Reading a nanobody interface on a plant carboxylesterase

The target is putative carboxylesterase 12 from Mesangiospermae, the core group of flowering plants; the sequence here may be one domain of it. The binder is a nanobody, a single antibody domain that reaches its target mainly through three loops, CDR1, CDR2 and CDR3. Everything below, structures and outcomes alike, is computed; nothing has been measured in an assay. Residues are numbered sequentially along each chain, not by an antibody scheme.

Target sequence: MVCQKKLVDEVSGWLRIFDDGSVDRTWTGPPEVKFMAESVPPHEDFLDGVATRDVVADPNSGLKVRIYLPEKKADSSYDKMPVVIHFHGGGFCISRADWYMYYSTYAKLAASAGAIVVSVYLRLAPEHRLPAPCHDGYAALLWLRSLARGDSHEEWLNSHADFTRVFLIGDSSGGNIVHQVASMAGDAD

Starting nanobody: EVQLVESGGGTVQPGGSLRLSCEVSGTSISTAILGWDRQAPGKQRELVATIASSGSIDYADSVKGRFAISRDKDKNTVYLEMNNLKPEDTAVYYCDVFERVSYNGFRLGSWGQGTQVTVSS

Folding the sequences together gives this model.
């Protein structure tokens, strides 16, 4: 009965939703901007001052992140780096952390700022409705804390991160996630 | 220095109750994200409960209806009331007090030893 499912909603071709509850996100945009939504494979060799890898931070929930590790300069070998947790945009329903548009921006940020970037593969609607991506944001903080305490291990972060300097950033709907996670801590007075 | 002291754990039979406390010194819990997590032997750390500054509360599905998170800003203390305990709740429980140092900045370098909860028949 595969050929009988019917389109019931869509987001300008990027997300198509069918009457059986299935979704299609296979379109990567019109030809002139298609490259922006193409997935960039991780690369553990340093390219333009940065290495990347994908890590499943919580195998039980499936929390997955992309880590950008800037190459250390020779005379800064003892300095630990701040960590920036990034939440991608897309209205809680499209995009991926590994899209070229995010890779190009956050590889440059990591290299130029000397910061480790941890970009979260957010759970998306309609499969995972709000507040699921906000829970992903909090889960990323818990994971970093577990690394700091030695309850879990990730080679790049445990070797290079300064866990006393952790920042949340996001664009569009990702900025909403920053707000929601930060407001859980109350006012910063 | 920021210090966290979890307490209130112990051994109970299934169906029993415990109240955990997390006393915080060196910073205010009003400037932090508050919650509890737990780690059973050989398992990954699991989020149990959170409480936002607004008072909005969220629980893991496995504990909904049985656990209650609360706080006392005057005593700088976070609580977890655990009722109808099950063997699956056996774990070390840790207080999640993430110090917020700016709108979007956090310090993750302070934690306690946790408190053991054992539910055995």
């Amino acid at each position: 009965m595969v050929c009988q499912k019917k389109l019931v909603d869509e987001v300008s071709g990027w997300l198509r939703i069918f009457d059986d509850g299935s979704v299609d996100r296979t379109w990567t945009g019109p030809p002139e901007v298609k490259f922006m939504a193409e997935s960039v494979p991780p690369h553990e060799d340093f390219l333009d001052g940065v290495a990347t890898r994908d890590v499943v931070a919580d195998p039980n929930s499936g929390l997955k992140v992309r880590i950008y590790l800037p190459e250390k300069k020779a005379d800064s070998s003892y300095d630990k780096m701040p960590v920036v947790i990034h939440f991608h945009g897309g209205g809680f329903c499209i995009s991926r952390a590994d899209w070229y548009m995010y890779y190009s921006t956050y590889a440059k940020l990591a290299a130029s700022a000397g910061a480790i970037v941890v970009s979260v593969y957010l759970r998306l609607a309609p499969e995972h409705r709000l507040p699921a991506p906000c829970h992903d944001g909090y889960a990323a903080l818990l994971w970093l804390r577990s690394l700091a305490r030695g309850d879990s291990h990730e080679e790049w972060l445990n070797s290079h991160a300064d866990f006393t300097r952790v920042f949340l950033i996001g664009d569009s709907s990702g900025g909403n996630i920053v707000h929601q996670v930060a407001s859980m801590a109350g006012d910063a007075d | 220095e920021v210090q966290l002291v979890e307490s209130g754990g112990g051994t109970v039979q299934p169906g029993g109750s415990l109240r955990l406390s997390c006393e915080v010194s060196g910073t205010s819990i009003s400037t932090a994200i508050l919650g509890w997590d737990r780690q059973a032997p050989g398992k990954q750390r699991e989020l149990v409960a959170t409480i936002a500054s607004s008072g909005s509360i969220d629980y893991a599905d496995s504990v909904k209806g049985r656990f209650a998170i609360s706080r006392d800003k005057d005593k700088n203390t976070v609580y977890l009331e655990m009722n109808n305990l099950k063997p699956e709740d056996t774990a070390v429980y840790y207080c999640d007090v993430f110090e917020r140092v700016s709108y979007n900045g956090f310090r993750l370098g302070s934690w306690g030893q946790g408190t053991q909860v054992t539910v055995s028949s």

The site on the target combines two helical stretches, a strand and nearby loops. One helix offers Tyr138, Leu141, Leu142, Leu144, Arg145, Ala148 and Arg149, a greasy face that ends in positive charge. The other runs from Val178 to Met184, and the strand from Arg165 to Ile169. In the starting model, the binder's CDR3 lies along that strand, with backbone hydrogen bonds from Asn104 to Leu168, Phe106 to Val166 and Leu108 to Phe163. Binder Asp37 forms a salt bridge with target Arg149, and binder Arg45 forms one with target Asp151. Each mutant below is compared with the current lead, which at first is the starting nanobody.

1. Problem: The first mutant combines L34S in CDR1 with F98N in CDR3. Leu34 only grazes target Met184, while Phe98 lies against Tyr138, Leu141, Leu142 and Arg145. What happens when both side chains become small and polar? Solution: The mutant underperforms the current lead in silico, and the lead stays. The model does not settle on a placement for it, so new contacts cannot be read. Polar Asn98 probably suits the greasy helix poorly, but the pair does not show which mutation costs more.

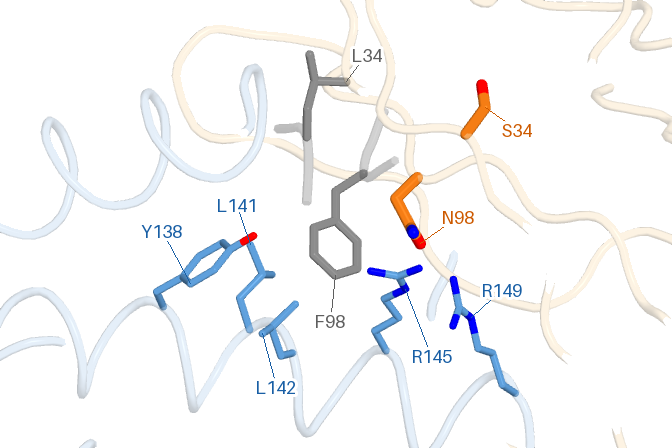
F98N and L34S, with the old side chains in gray, the new ones in orange and target residues Tyr138, Leu141, Leu142, Arg145 and Arg149 in blue. The close-ups each come from a single predicted structure, whose polar contacts are dashed; the discussion ignores those that don't recur across predictions.

2. Problem: A32V acts alone in CDR1. The backbone of Ala32 hydrogen-bonds to the backbone of target Ala185. Does a slightly larger side chain fit here? Solution: In silico, this mutant underperforms, and the current lead is kept. Its pose is too uncertain to say whether the hydrogen bond survives. Valine's extra bulk may crowd a tight spot.

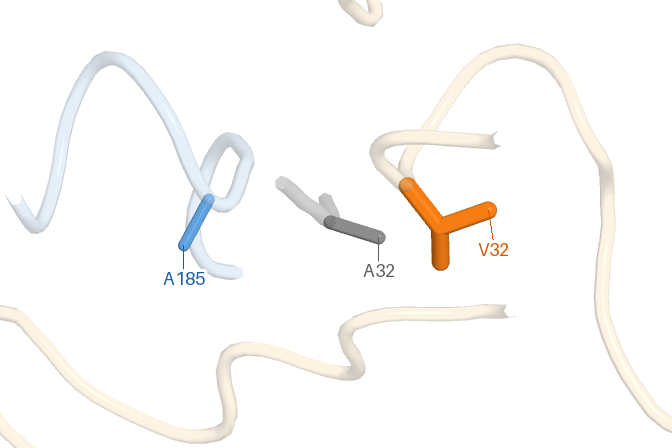
A32V beside target residue Ala185.

3. Problem: L34P and D96Y come together. Leu34 again has only a light touch on Met184. Asp96, at the start of CDR3, sits at the edge of Tyr138, Leu142 and Arg145 without firm contact. Can the loops take a proline and an aromatic ring? Solution: The mutant underperforms by a wide margin in silico, so the current lead is unchanged. No reliable interface emerges from the model. Losing a negative charge near target arginines could hurt, as could a rigid proline in CDR1, and the two effects cannot be separated.

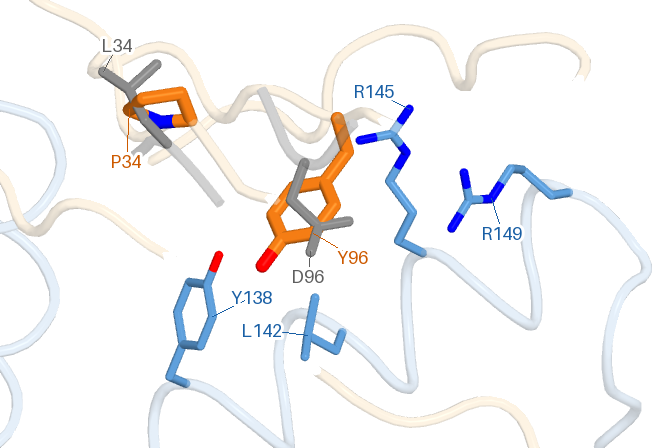
D96Y and L34P, laid onto the earlier design's pose, near target residues Tyr138, Leu142, Arg145 and Arg149.

4. Problem: The next mutant carries I33M in CDR1 and R107M in CDR3. Ile33 nestles among Tyr138, Val181, Met184 and Ala185, and Arg107 lies against Thr164. Would methionine serve in both places? Solution: It underperforms in silico, and the current lead carries on. The mutant's placement is unclear, so its contacts give no explanation. Methionine is more flexible than isoleucine and may fill the pocket around residue 33 less well, though R107M could be the cause instead.

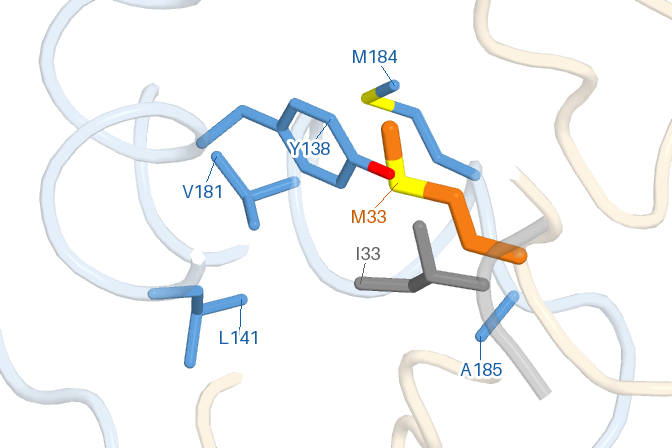
I33M, laid onto the earlier design's pose, near target residues Tyr138, Leu141, Val181, Met184 and Ala185.

5. Problem: I29F enlarges a CDR1 residue that just brushes Ala185, and G109R puts a long, charged side chain at the end of CDR3, where Gly109 has no steady contact with the target. Do the larger groups find something to hold? Solution: They do not appear to: the mutant underperforms in silico and the current lead stays in place. Its pose remains unresolved. An added positive charge close to target Arg149 is one plausible cost, but I29F may contribute too.

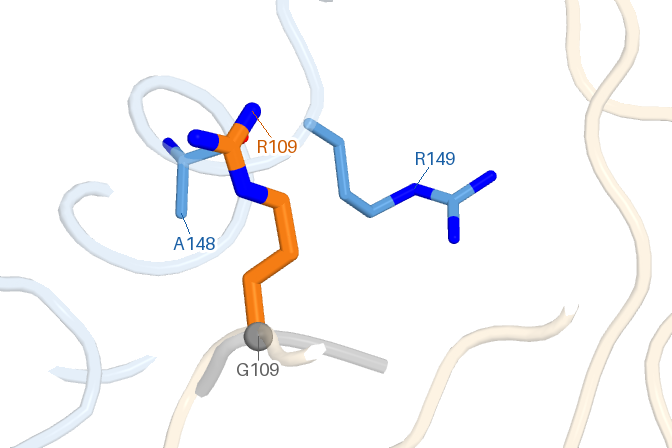
G109R near target residues Ala148 and Arg149.

6. Problem: A52W in CDR2 and L108Y in CDR3 both introduce large aromatic rings. Ala52 rests on Met184. Leu108 sits among Leu144, Phe163 and Val166, and its backbone bonds to that of Phe163. Is there room for the rings? Solution: In silico the mutant underperforms badly, and the current lead is retained. The model offers no trustworthy pose. Both new side chains are much larger than the old ones, so crowding is a reasonable suspicion, with no way to assign it to one position.

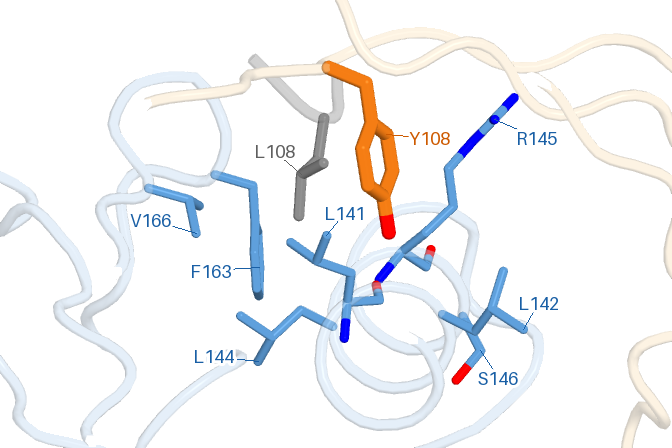
L108Y, laid onto the earlier design's pose, near target residues Leu141, Leu142, Leu144, Arg145, Ser146, Phe163 and Val166.

7. Problem: L34F is tested by itself. Leu34 has little more than a glancing contact with Met184. Could a larger hydrophobic side chain gain from the same position? Solution: This mutant also underperforms in silico, leaving the current lead as it was. Where it would sit is uncertain. Because Leu34 contributes so little contact, its role may lie in supporting the binder's own loops.

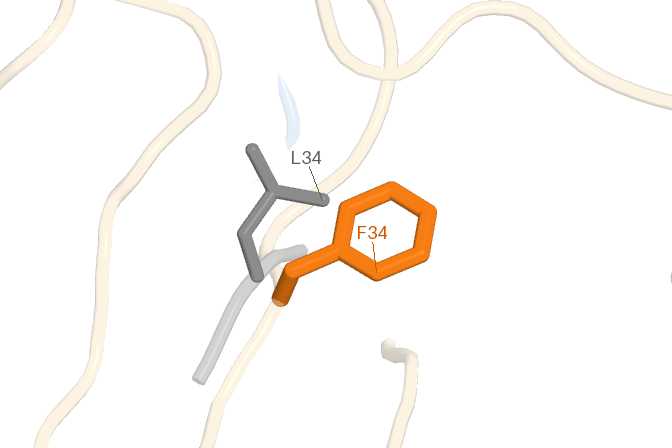
L34F, laid onto the earlier design's pose, with no target residue close enough to be drawn.

8. Problem: F98I replaces an aromatic ring in CDR3 with a smaller, branched aliphatic side chain. Phe98 covers Tyr138, Leu141, Leu142 and Arg145. What does the interface do with less bulk here? Solution: The mutant outperforms in silico and becomes the current lead. Ile98 keeps Leu141 and Arg145 but gives up Tyr138 and Leu142, and Leu47 also loses Tyr138. In exchange, binder Asp96 now forms a salt bridge with target Arg149. The smaller side chain may allow that charge pairing, which would help offset the lost greasy contact.

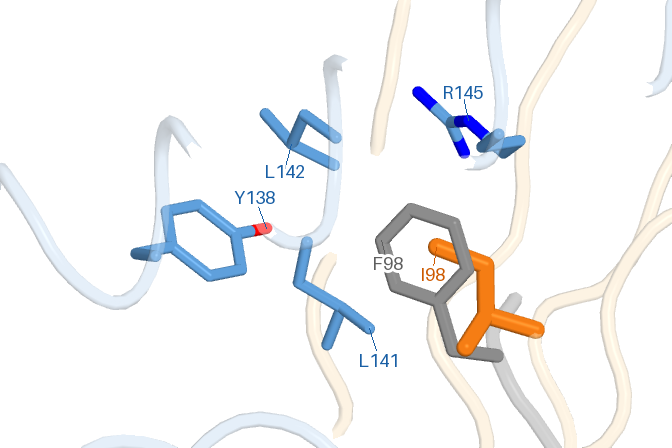
F98I near target residues Tyr138, Leu141, Leu142 and Arg145.

9. Problem: F106A trims a CDR3 side chain that reaches Leu141, Leu168 and Ala182, while the residue's backbone bonds to that of Val166. How much rests on the ring? Solution: A great deal, it seems: the mutant underperforms heavily in silico, and the current lead, with Ile98, stays. No dependable pose remains to compare. Alanine is too small to fill the space of the ring, and the likely loss is hydrophobic contact.

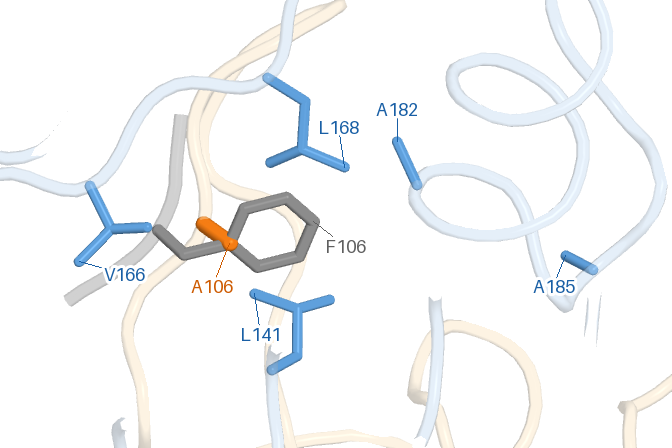
F106A near target residues Leu141, Val166, Leu168, Ala182 and Ala185.

10. Problem: Y103F removes only a hydroxyl group from CDR3. In the current lead, Tyr103 lightly meets Val178, His179 and Ala182. Is the hydroxyl needed? Solution: The mutant performs on par with the current lead in silico, so nothing is carried forward. Phe103 has equally light contact with His179, Ala182 and Ala188. The hydroxyl makes no firm hydrogen bond in this lead, which fits the small effect.

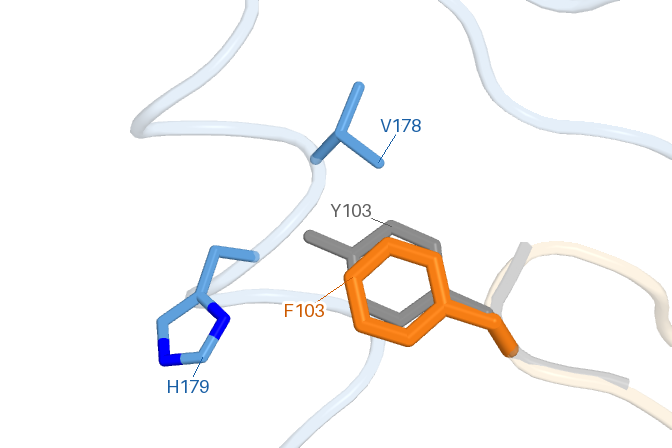
Y103F near target residues Val178 and His179.

11. Problem: A52L and S54R change CDR2 together. Ala52 and Ser54 each have only slight contact with Met184. Can a larger greasy residue and a long charged one make more of this edge? Solution: The pair outperforms the current lead in silico and takes its place. Leu52 now rests firmly on Met184, while Arg54 only skims Ser183 and Ala188. Added hydrophobic contact from Leu52 is the likelier help, but the mutations are not tested apart.

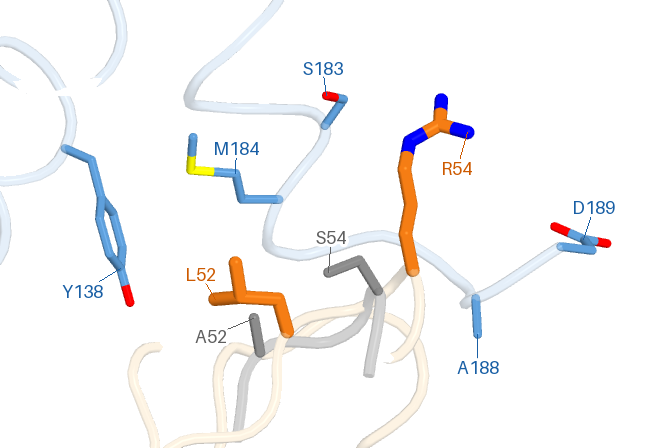
A52L and S54R near target residues Tyr138, Ser183, Met184, Ala188 and Asp189.

12. Problem: S53G strips a CDR2 side chain, and I98F brings the aromatic ring back to CDR3. Ser53 hydrogen-bonds through its side chain to the backbone of Ser183, Met184 and Gly186, and its own backbone pairs with that of Met184. Ile98 rests on Arg145. Which way does the balance tip? Solution: The mutant underperforms in silico, and the current lead holds. Phe98 recovers Tyr138, Leu141 and Leu142, but Gly53 keeps only faint contact with Gln180 and Met184, and the salt bridge from Asp96 to Arg149 disappears. Lost polar contacts may outweigh regained greasy ones, though the two mutations share the result.

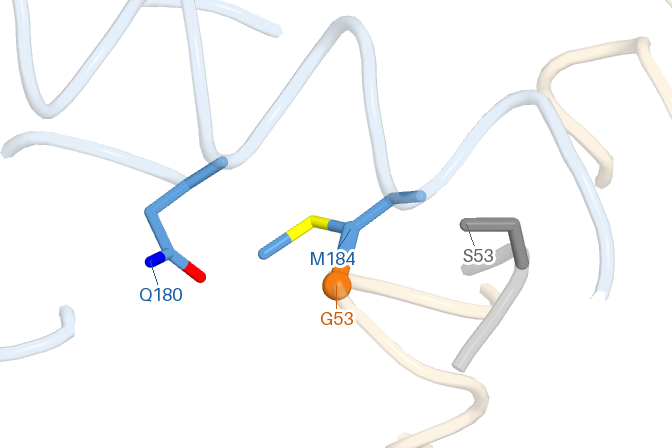
S53G near target residues Gln180 and Met184, with the old binder laid onto the new pose.

13. Problem: A32I returns to the CDR1 position whose backbone bonds to that of Ala185, this time with a still larger side chain. Does the added grease pay? Solution: It underperforms by a large margin in silico, so the current lead is unchanged. The backbone hydrogen bond is gone and Ile32 merely grazes Ala185, although Phe106 now touches that residue. As with valine, excess bulk is the simplest explanation.

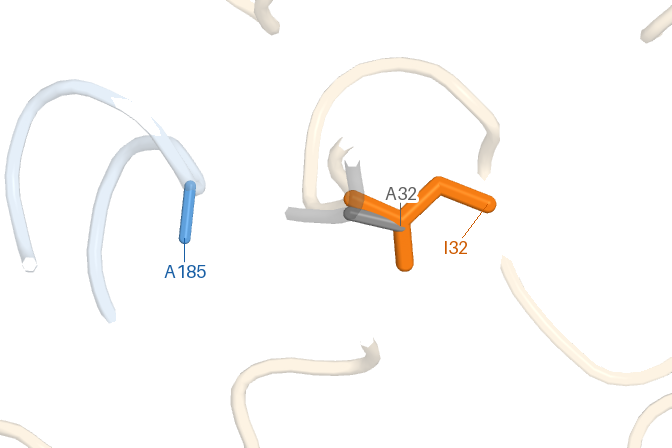
A32I beside target residue Ala185.

14. Problem: Y103F is tried again, now with Leu52 and Arg54 in the background. Tyr103 still has only loose contact with Val178, His179 and Ala182. Does the new setting make the hydroxyl matter? Solution: There is no clear difference in silico, and the current lead continues with Tyr103. Phe103 keeps a faint contact with Ala182. Once more, a hydroxyl without a firm partner seems dispensable.

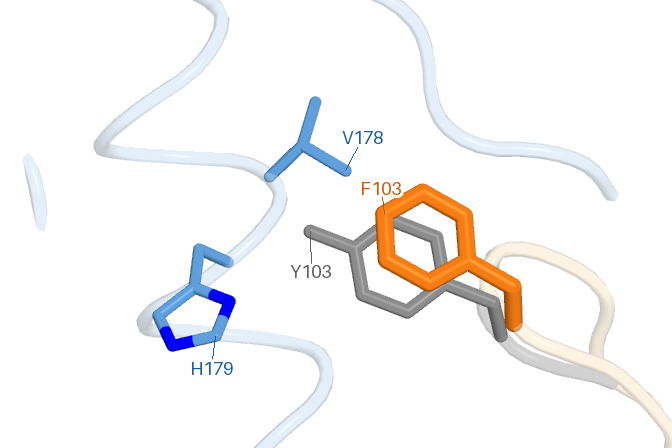
Y103F in the later background, near target residues Val178 and His179.

15. Problem: S53F puts a large aromatic ring where Ser53 makes its hydrogen bonds to the backbone of Ser183, Met184 and Gly186. Can greasy contact replace polar contact? Solution: Not in this model: the mutant underperforms in silico, and the current lead remains. Phe53 does lie against Met184, and Tyr103 gains a hydrogen bond to His179, but the bonds made by Ser53 are lost and Phe106 lets go of Ala182. A phenylalanine side chain cannot hydrogen-bond as serine does, which probably accounts for much of the drop.

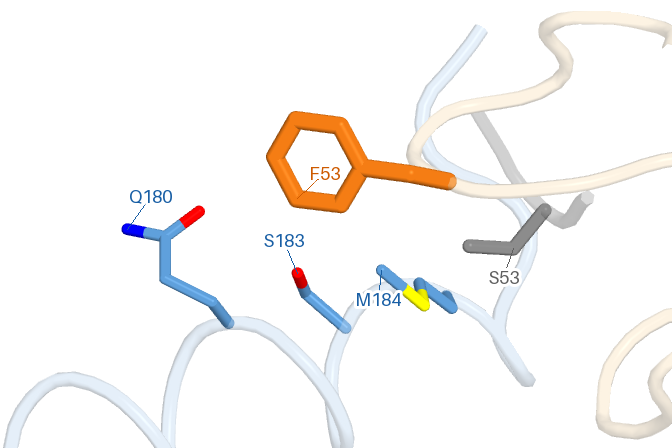
S53F near target residues Gln180, Ser183 and Met184, with the old binder laid onto the new pose.

16. Problem: L52E places a negative charge in CDR2, and D96F removes one from CDR3. Leu52 rests on Met184; Asp96 lies against Arg145 and forms a salt bridge with Arg149. What follows from moving the charge? Solution: The mutant falls far short of the current lead in silico, which therefore stays. Its pose cannot be read with confidence. Phenylalanine cannot form the salt bridge, and glutamate is a poor match for Met184, so either mutation could be responsible.

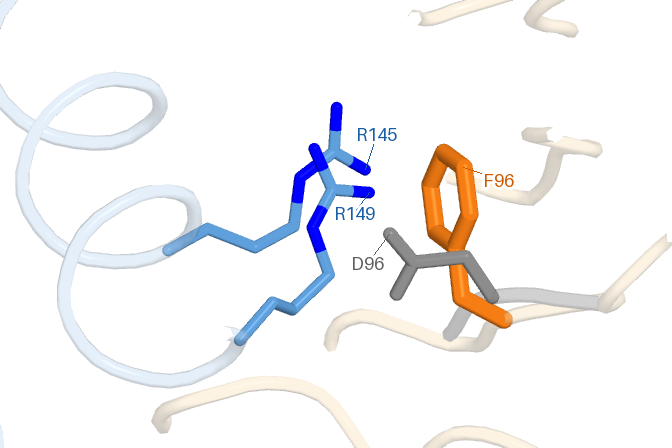
D96F, laid onto the earlier design's pose, near target residues Arg145 and Arg149.

17. Problem: F106Q keeps a fairly long side chain in CDR3 but makes it polar. Phe106 still meets Leu141, Leu168 and Ala182, and its backbone bonds to that of Val166. Is length enough? Solution: No: in silico the mutant underperforms severely, and the current lead is kept. The model finds no stable answer for its placement. The surroundings are mostly hydrophobic, so a polar amide is probably a poor substitute for the ring.

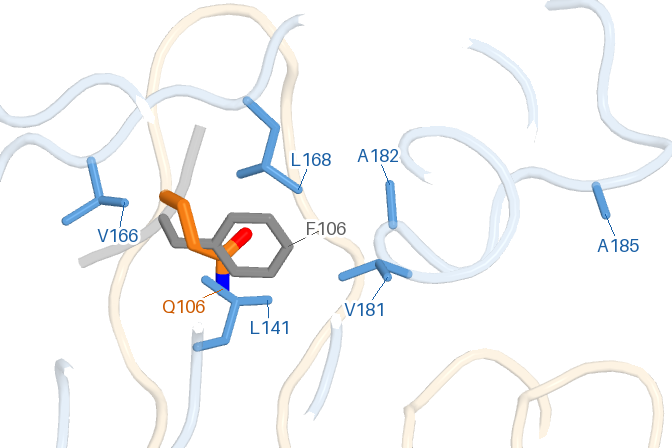
F106Q near target residues Leu141, Val166, Leu168, Val181, Ala182 and Ala185.

18. Problem: R107H swaps a long, charged CDR3 side chain for a smaller aromatic one. Arg107 rests on Thr164. Does the shorter group still serve? Solution: The mutant outperforms in silico and becomes the current lead. His107 keeps the contact with Thr164, while the backbone hydrogen bond between Ala32 and Ala185 is lost. These contacts do not explain the gain.

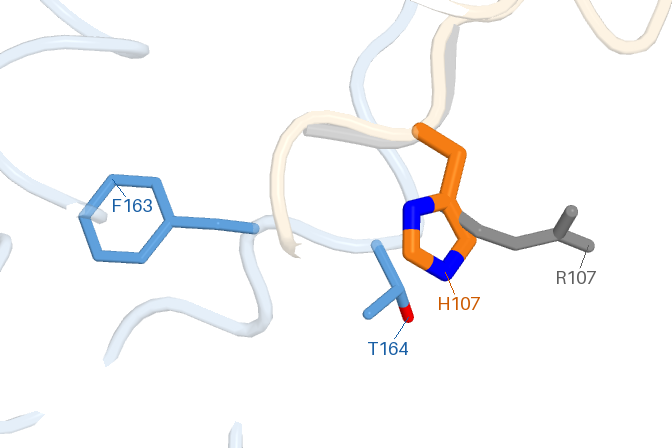
R107H near target residues Phe163 and Thr164.

With all the mutants told, the best design overall is the current lead from R107H. It carries F98I, A52L, S54R and R107H, and it outperforms the starting nanobody by a wide margin in silico.

Final design: EVQLVESGGGTVQPGGSLRLSCEVSGTSISTAILGWDRQAPGKQRELVATILSRGSIDYADSVKGRFAISRDKDKNTVYLEMNNLKPEDTAVYYCDVIERVSYNGFHLGSWGQGTQVTVSS

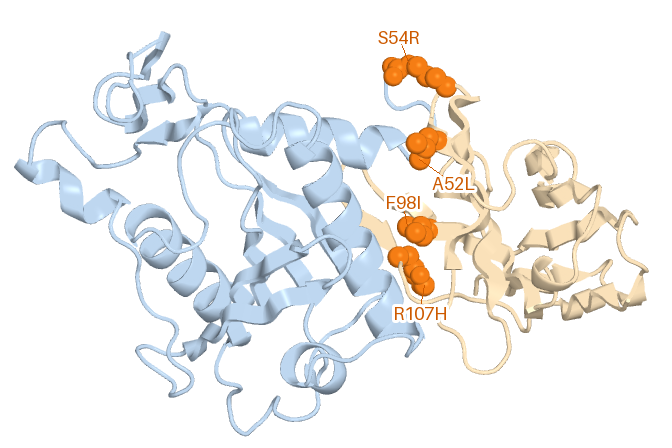
The whole final complex, with the target in pale blue, the binder in pale orange and the side chains that differ from the start as orange spheres.

What does this target want from a binder? The predictions favor a CDR3 that runs along the strand and places a greasy side chain between the helices. Position 106 is the clearest case: phenylalanine is favored, and both a small alanine and a polar glutamine are predicted to cost a great deal. At 98, isoleucine is favored over phenylalanine when tested alone. Asparagine did poorly there too, but only alongside another mutation. Leu108 also sits in a greasy pocket, and its one replacement, tyrosine, came with a second change.

The charged end of the helix calls for acidic partners. In the final model, Asp96 forms salt bridges with Arg145 and Arg149, and Asp37 forms one with Arg149. Aromatic replacements of Asp96 fared very badly, though always in company, and Asp37 was never varied. Adding positive charge near these arginines looks unwise, on the weaker evidence of G109R, which was also paired.

Around Met184, the predictions favor serine at 53, a small side chain that can hydrogen-bond to the target's backbone. Phenylalanine there is predicted to be worse on its own, and glycine was worse in a pair. Leucine at 52 appears useful, but it arrived with Arg54, so the credit is shared.

In CDR1, position 32 favors alanine, with the predicted penalty growing from valine to isoleucine. The backbone bond at 32 is not essential, since the final design lacks it. Leu34 is best left alone: phenylalanine underperformed by itself, and serine and proline did so in pairs. Position 103 accepts tyrosine or phenylalanine equally. Histidine is favored over arginine at 107, for reasons the contacts leave open.